Nanobody design against glucosamine--fructose-6-phosphate aminotransferase

A phenylalanine on a beta strand is the landmark of this site on glucosamine--fructose-6-phosphate aminotransferase from Pseudomonadota. Its ring lies among polar and hydrophobic strand residues, beside a helix carrying both kinds of charge. The structures and the changes in binding described here are all computed predictions, not measurements.

Target sequence: MLPLKQSLQDWQTEAFESSLKAELLALDPALLPLQKGVSCGGYVDGTNMQMTLLSTAATADRITAKVGVFFNEIIAGCSCGDDPMSEPAYCELCVLIDKQTGMASFSLC

Starting nanobody: QVQLQESGGGLVQAGGSLRLSCAASGRIAQGGFLAWFRQTPGKEREFVAAIMDDHWWDLYADSVKGRLTISRGNAKNTVSLQMNVLKPDDTAVYYCAATAGVQLQMMMYWGQGTQVTVSS

Folding the sequences together gives this model.
């Protein structure tokens, strides 16, 4: 569980998407479940990561946001030249925000 | 600031083909991407395909692999989506998307969309 306080504060405003992306991008990428989203068994490269808000839903207690995440995976040992390869990857991140606390949990959709 | 213009949409019979194009004006971020998404009324916008700015591979949604092909056009900031063996389920508004900006201020920009309608 990680705090997304600015996103909660901006919920139902025009700023929500920007705040959510900013807070998610400020997190250490290792804290997001992106490793399960790689297609070639590589390691998540957090550089040049891009996010886009796809949808939102809410209950009295929770906000759910679906976020598209473009990133690179680094694949070692796949080529005889021994240079690591970078391959584009995409996954969709489900963000669940508790409206009382501003604490969020993350899963792949 | 990036402006995106899609073209090539239209009406086609099932099993037919269309080629969508997207031209991006302005500066595309180094290490960014050009992508296609689509949206059916009442449904969420769905990822279709992406091509990285300075890349070795294309990326596709599982639902379109083998039928749709993303490629760069003749100009650096142009992308095409070749759509073959079209199905009624491919009916949607297709949006071009691109990234632009610097480091932590990287933003995704969207075009106006082009309608693709596949009749049975």
């Amino acid at each position: 569980m990680l705090p997304l306080k600015q996103s909660l504060q901006d919920w139902q405003t025009e700023a929500f998407e920007s705040s959510l992306k900013a807070e998610l991008l400020a997190l250490d990428p290792a804290l997001l479940p992106l490793q399960k989203g790689v297609s070639c068994g590589g390691y998540v490269d957090g550089t040049n990561m891009q996010m886009t808000l796809l949808s939102t839903a809410a209950t009295a207690d929770r906000i759910t946001a679906k976020v598209g995440v473009f990133f690179n995976e680094i694949i070692a040992g796949c080529s005889c030249g021994d240079d690591p390869m970078s391959e584009p990857a995409y996954c969709e991140l489900c963000v669940l925000i508790d409206k009382q606390t501003g604490m969020a949990s993350f899963s792949l959709c | 600031q990036v402006q995106l213009q899609e073209s090539g949409g239209g009406l086609v019979q099932a099993g037919g083909s269309l080629r969508l194009s997207c031209a991006a004006s302005g500066r595309i971020a180094q290490g960014g991407f050009l992508a296609w998404f689509r949206q059916t009324p009442g449904k969420e916008r769905e990822f279709v395909a992406a091509i990285m700015d300075d890349h070795w591979w294309d990326l596709y949604a599982d639902s379109v692999k083998g039928r749709l092909t993303i490629s760069r056009g003749n100009a650096k900031n142009t992308v095409s989506l070749q759509m073959n063996v079209l199905k009624p389920d491919d009916t949607a508004v297709y949006y071009c998307a691109a990234t632009a900006g610097v480091q932590l201020q990287m933003m995704m920009y969207w075009g106006q969309g082009t309608q693709v309608t596949v009749s049975s």

At the start, binder F33, F47 and A50 surround that ring, target F70. Binder W57 and L59 lie against target P88, and binder E44 forms a salt bridge with target K66. Every change is made in the binder's loops, CDR1 to CDR3. Each mutant is built on the running best and compared with it, and its changes are kept only if it comes out ahead.

1. Q: What do L59->S in CDR2 and T99->L in CDR3 do? A: They are predicted to impair binding. Binder L59 covers target P88, A89 and Y90, while binder T99 only grazes target Q50. The mutant cannot be placed reliably, but a small polar serine plausibly covers that hydrophobic patch poorly.

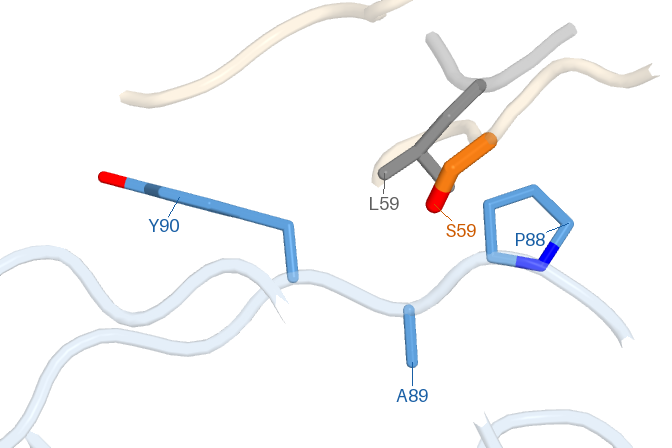
L59->S beside target P88, A89 and Y90, with the old side chain gray, the new one orange and target residues blue. These views use one predicted model apiece and draw its polar contacts as dashes; only those that persist from model to model count as bonds in the text.

2. Q: How do W56->L in CDR2 and T99->F fare? A: The mutant comes out behind in the prediction. Both original residues are marginal, with binder W56 brushing target S86 and binder T99 brushing target Q50. No dependable structure emerges, and these contacts do not explain the result.

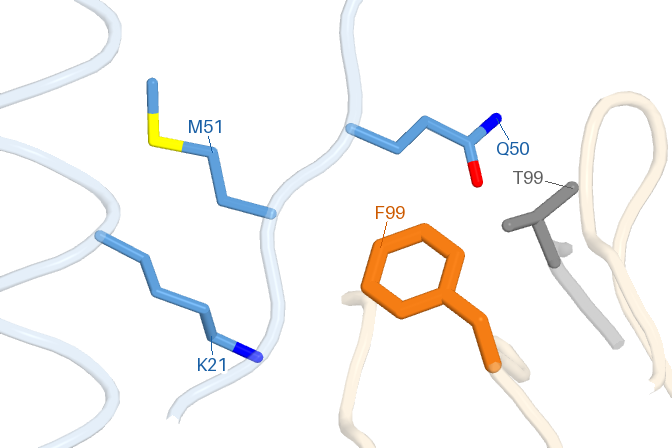
T99->F with target K21, Q50 and M51.

3. Q: What about M107->Y and M108->D in CDR3? A: Predicted affinity rises, and both are kept. Binder M107 hardly reaches target K21, whereas the tyrosine rests on target S18. Binder D108 retains methionine's contact with target T52, adding a salt bridge to target K21 and hydrogen bonds to target T52 and the L53 backbone. Its own backbone bonds to target E17. These polar links probably outweigh the nearby negative charge of E17, though neither change is tested alone.

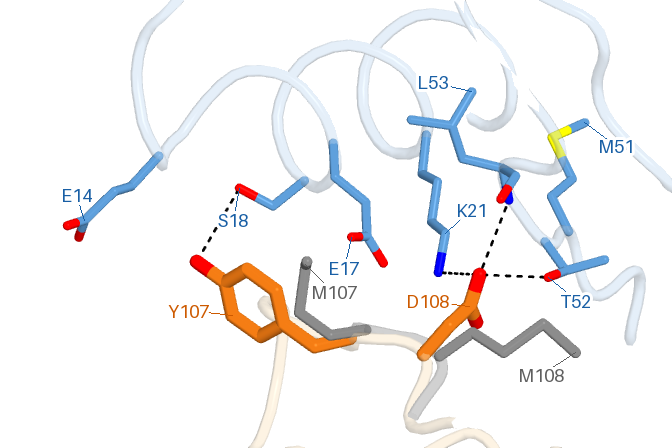
M107->Y and M108->D with target E17, S18, K21, T52 and L53, the old binder overlaid on the new pose.

4. Q: What follows from A50->I in CDR2 with Y107->S? A: The modelled interaction gets weaker. Isoleucine touches target F70 just as alanine does, but serine only skims target E17, S18 and K21, where tyrosine sits against S18. Shorter reach toward the helix may be the cost, or crowding at F70.

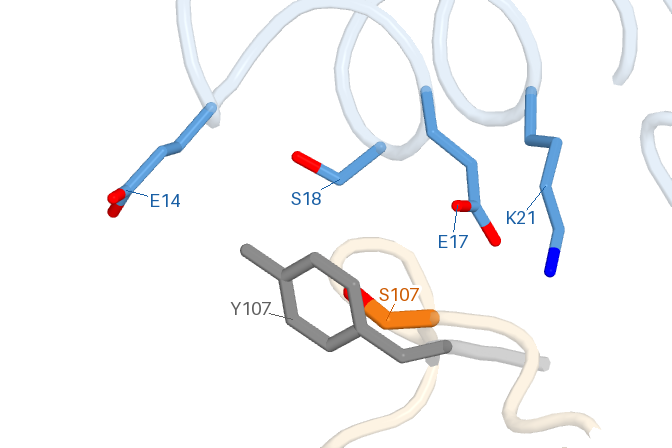
Y107->S with target E14, E17, S18 and K21.

5. Q: How does F33->K in CDR1 work with L59->V? A: The pair is predicted to be advantageous and joins the running best. Binder F33 leans on target T52 and F70. Lysine keeps the F70 contact, hydrogen-bonds to T52 and bonds through its backbone to target Q50, so its hydrocarbon stem and polar tip seem to suit this mixed surface. Valine holds target P88 and A89 while trading Y90 for F70. Binder W110 shifts from target L54 to T52, and binder D108 loses its bond to target L53.

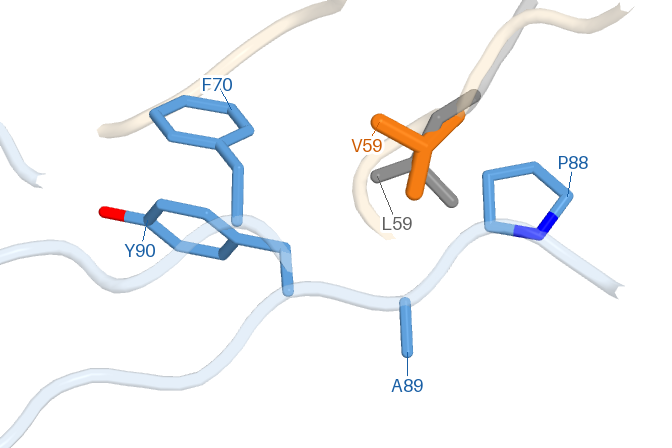
L59->V with target F70, P88, A89 and Y90.

6. Q: What happens with A50->I and D58->P, both in CDR2? A: Predicted affinity falls sharply, with no trustworthy placement. Binder A50 sits against target F70, and binder D58 grazes target P88. Isoleucine might crowd the ring, or proline might distort the binder's backbone.

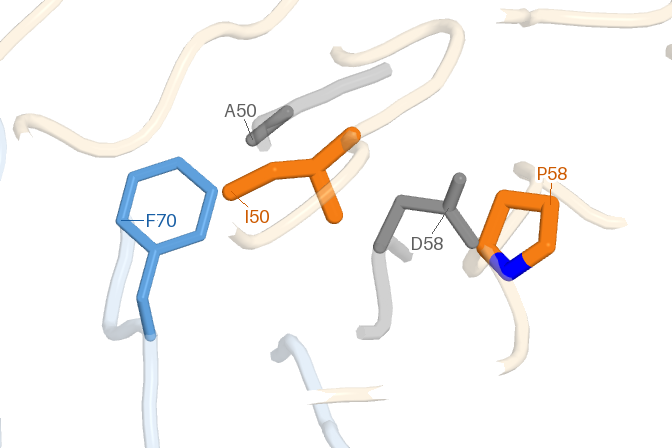
A50->I and D58->P with target F70.

7. Q: And D54->S in CDR2 with T99->I? A: This mutant comes out behind in the prediction. Binder position 54 makes no lasting contact in either form. Isoleucine reaches target T52 and F70, but binder K33 moves its hydrogen bond from target T52 to Q50, and binder W110 leaves T52. The mixed contacts do not show which change is responsible.

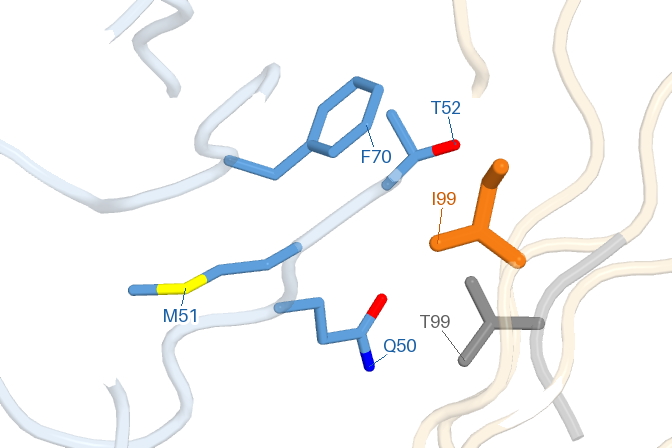
T99->I with target Q50, M51, T52 and F70.

8. Q: What is the effect of G32->A in CDR1 with Y107->F? A: It is predicted to be severely damaging. Binder Y107 lies along target E17 and S18 and hydrogen-bonds to the E14 backbone, which phenylalanine has no hydroxyl to do. Binder G32, just touching target Q50, may need glycine's flexibility. Without a reliable complex, both ideas are tentative.

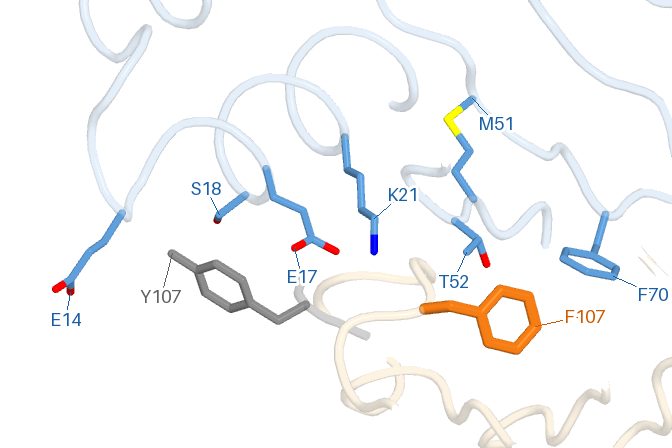
Y107->F overlaid on the earlier pose, with target E14, E17, S18 and K21.

9. Q: How do A50->T and the CDR3 change M106->F turn out? A: The modelled interaction gets much weaker, and the mutant's position is uncertain. Binder A50 meets target F70, while binder M106 rests on target K21 and L25. A branched threonine or a rigid ring may fit badly where a small or flexible residue sits.

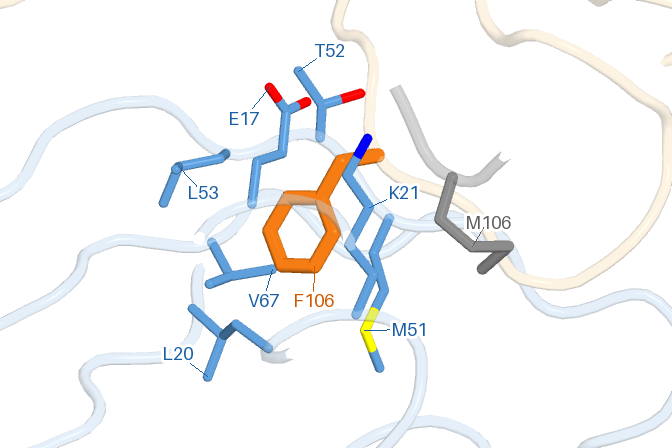
M106->F overlaid on the earlier pose, with target E17, L20, K21 and M51.

10. Q: What if G32->S accompanies Y107->F? A: Predicted affinity falls steeply, again without a credible complex. Phenylalanine cannot make tyrosine's bond to target E14, and serine adds a side chain near target Q50. As in mutant 8, the glycine and the hydroxyl go together, so their effects cannot be separated.

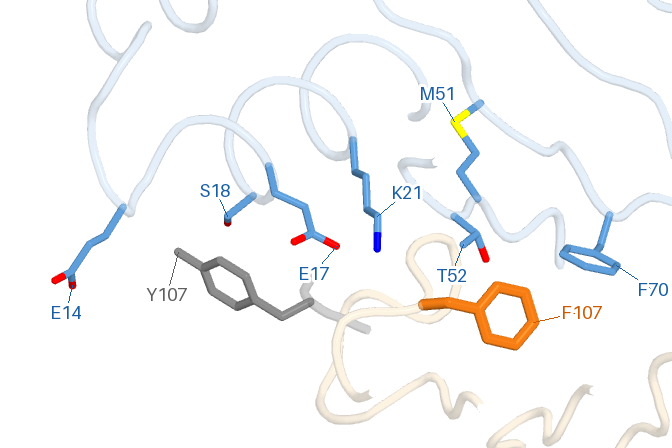
Y107->F superimposed on the earlier pose, near target E14, E17 and S18.

11. Q: Where do D58->H and T99->Y lead? A: They are predicted to impair binding. Histidine, like aspartate, hardly meets target P88. Tyrosine reaches target T52 and F70, but the hydrogen bonds from binder G31 to target Q50 and binder K33 to target T52 disappear, and binder V59 slides from target F70 to Y90. The large ring may be displacing its neighbours.

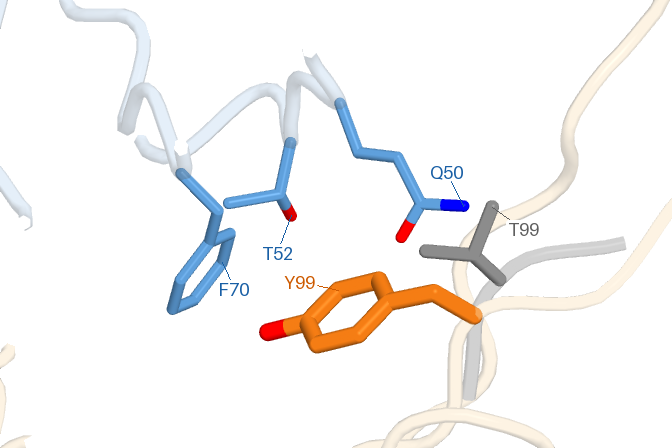
T99->Y with target Q50, T52 and F70.

12. Q: What comes of W57->L in CDR2 with T99->L? A: Predicted affinity falls. Binder W57 lies against target P88, whereas L57 only brushes target E87 and P88, suggesting that the proline favors a broad ring. Binder L99 gains target T52 and F70, but binder K33 loses its bond to T52, and binder Y107 and D108 lose packing on target S18 and T52 respectively.

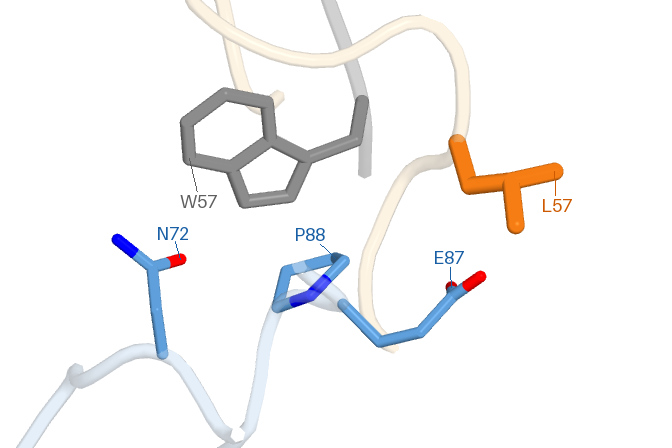
W57->L with target N72, E87 and P88.

13. Q: How about G32->D and M106->R? A: The mutant comes out far behind in the prediction and has no dependable pose. Binder M106 lies on target K21 and L25, where arginine could be repelled by the lysine. Replacing the glycine near target Q50 may also strain CDR1.

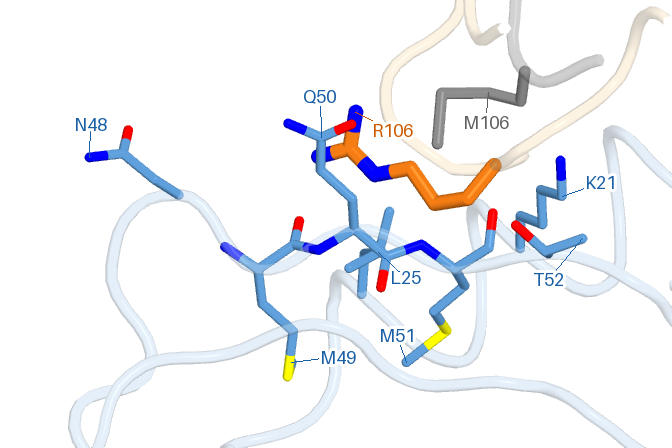
M106->R overlaid on the earlier pose, with target K21, L25, N48 and Q50.

14. Q: What does D58->M do alongside T99->I? A: The pair is predicted to improve binding and is carried forward. Methionine, like aspartate, only grazes target P88. Isoleucine meets target T52 and F70 with the same shifts of binder K33 and W110 as in mutant 7, and binder M106 gains target A22. The opposite outcomes point to the partner change: D58->M helps, D54->S hurts, or both. Direct contacts explain neither.

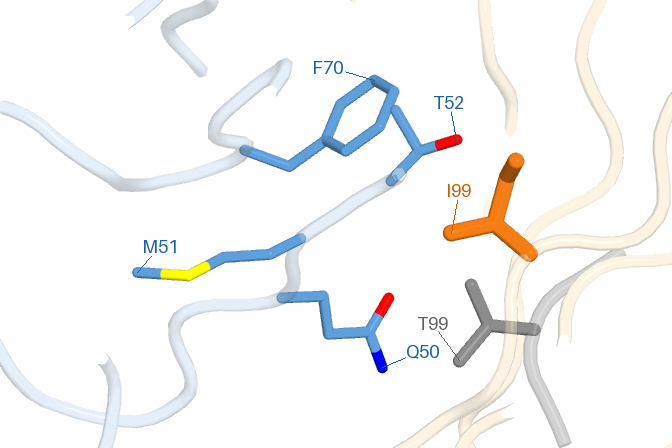
T99->I among target Q50, M51, T52 and F70.

15. Q: What results from G32->H and W57->H? A: They are predicted to be very damaging. Binder W57 now covers target F70 and P88 and hydrogen-bonds to target N72, and the smaller histidine keeps only P88. Binder H32 still scarcely meets target Q50. Binder M106 loses target S18, A22 and L25, and new contacts from binder M52 and V102 apparently do not compensate.

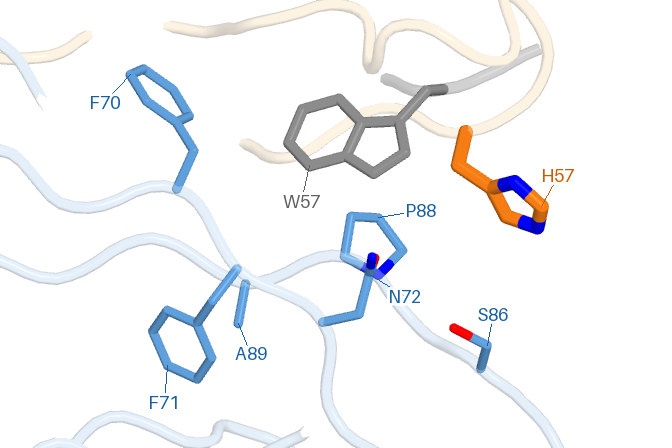
W57->H with target F70, N72 and P88.

16. Q: How do I99->V and L104->Y in CDR3 compare with the running best? A: The modelled interaction gets weaker. Valine preserves the contacts with target T52 and F70, while tyrosine gives up leucine's faint touch on target S18. Binder D108 regains its bond to target L53, but binder M106 loses target S18 and A22, so the loop may sit less well on the helix.

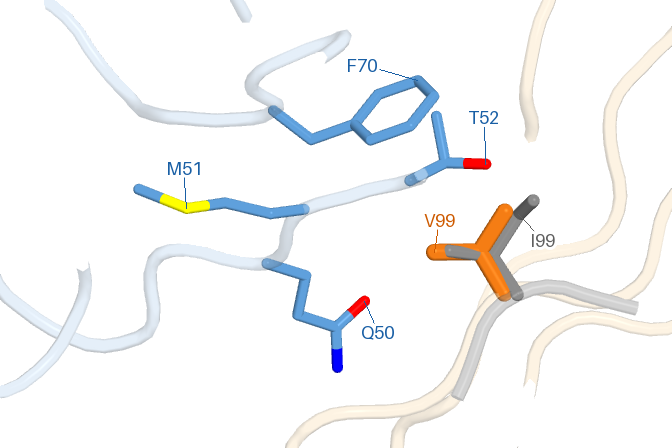
I99->V with target Q50, M51, T52 and F70.

17. Q: What about G31->S in CDR1 with A50->S? A: Predicted affinity falls a long way. Binder G31's backbone bond to target Q50 is lost, as are the bonds from binder K33 to Q50 and binder M106 to target S18. Binder S50 still touches target F70. CDR1 may be reshaped, and a hydroxyl may suit the ring less than alanine's methyl.

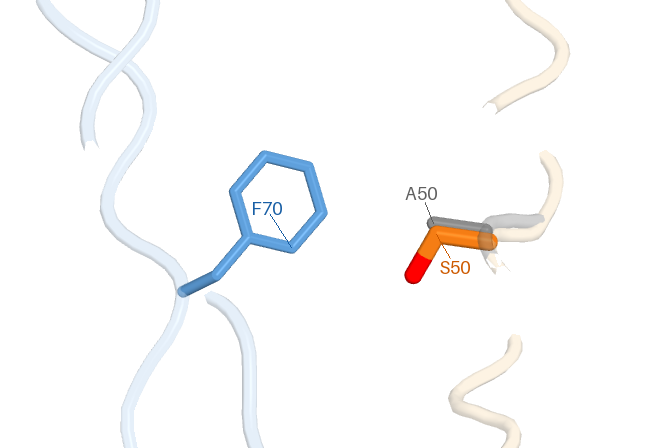
A50->S with target F70.

18. Q: What do W57->Y and D108->N bring? A: They are predicted to impair binding greatly, leaving no reliable complex. Neutral asparagine cannot form aspartate's salt bridge with target K21, and tyrosine may not span target F70, N72 and P88 as tryptophan does. Either could account for the result.

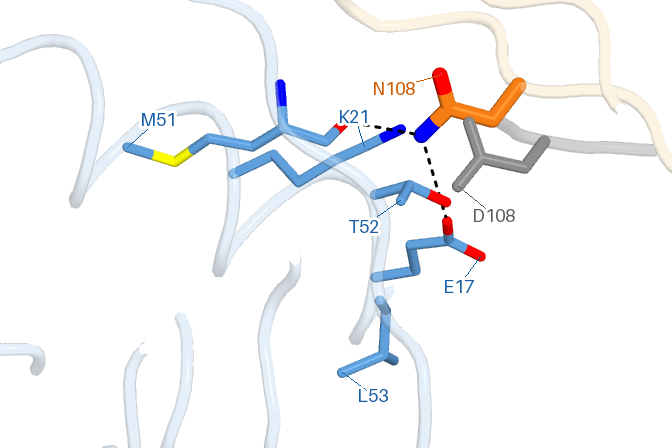
D108->N with target E17, K21, T52 and L53.

19. Q: How do I99->N and Y107->N fare? A: The mutant comes out ahead in the prediction, and both are kept. Binder N99 exchanges packing on target T52 and F70 for a hydrogen bond to target Q50. Binder N107 stays against target E17 and bonds to the backbone of target S18 instead of E14. Binder K33 now bonds to Q50 through its backbone and also to the target M51 backbone. This polar network seems to outweigh K33's approach to like-charged target K21, and binder M106's loss of its bond to target S18 and packing on K21.

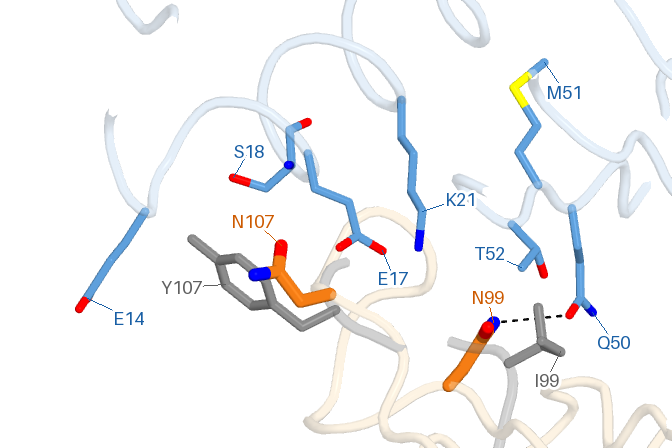
I99->N and Y107->N with target E14, E17, S18, Q50 and T52.

Mutant 19 is the overall best, far ahead of the start in predicted binding. It carries F33->K, D58->M, L59->V, T99->N, M107->N and M108->D.

Final sequence: QVQLQESGGGLVQAGGSLRLSCAASGRIAQGGKLAWFRQTPGKEREFVAAIMDDHWWMVYADSVKGRLTISRGNAKNTVSLQMNVLKPDDTAVYYCAANAGVQLQMNDYWGQGTQVTVSS

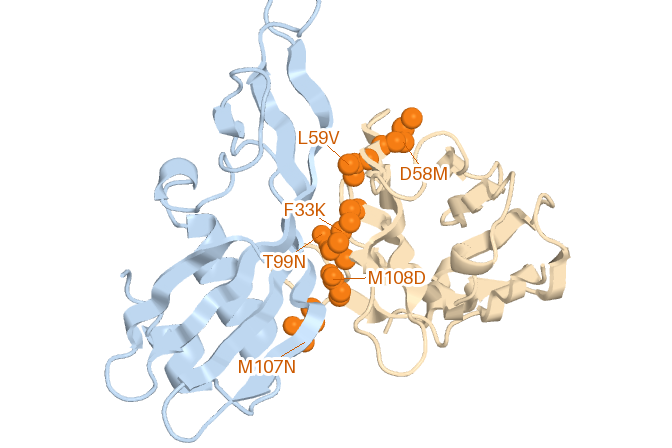
The final complex, with the target pale blue, the binder pale orange and side chains that differ from the start as orange spheres.

What does this target want from a binder? The predictions favor hydrophobic cover over target F70 and P88 to Y90, supplied by binder F47, a small A50, an aliphatic V59 and the broad W57, which also bonds to target N72. Binder F37 and W110 cover target T52 and L54, and binder E44 pairs with target K66, though these framework residues are never varied.

Toward the helix and target Q50 to T52, the predictions favor polar partners. Binder D108 links target K21 and T52, binder K33 touches target F70 and again bonds to T52 in the final complex, and binder position 107 suits a side chain able to hydrogen-bond to the helix backbone. Binder position 99 can take isoleucine or asparagine, depending on the accompanying changes, but extra packing there is no guarantee of a gain.

The predictions disfavor replacing binder G31 or G32, enlarging A50, shrinking W57, putting phenylalanine or arginine at 106, and neutralizing D108. Because every mutant carries two changes, these preferences are inferences from pairs, best supported at binder positions 32, 50 and 57, where several substitutions point the same way.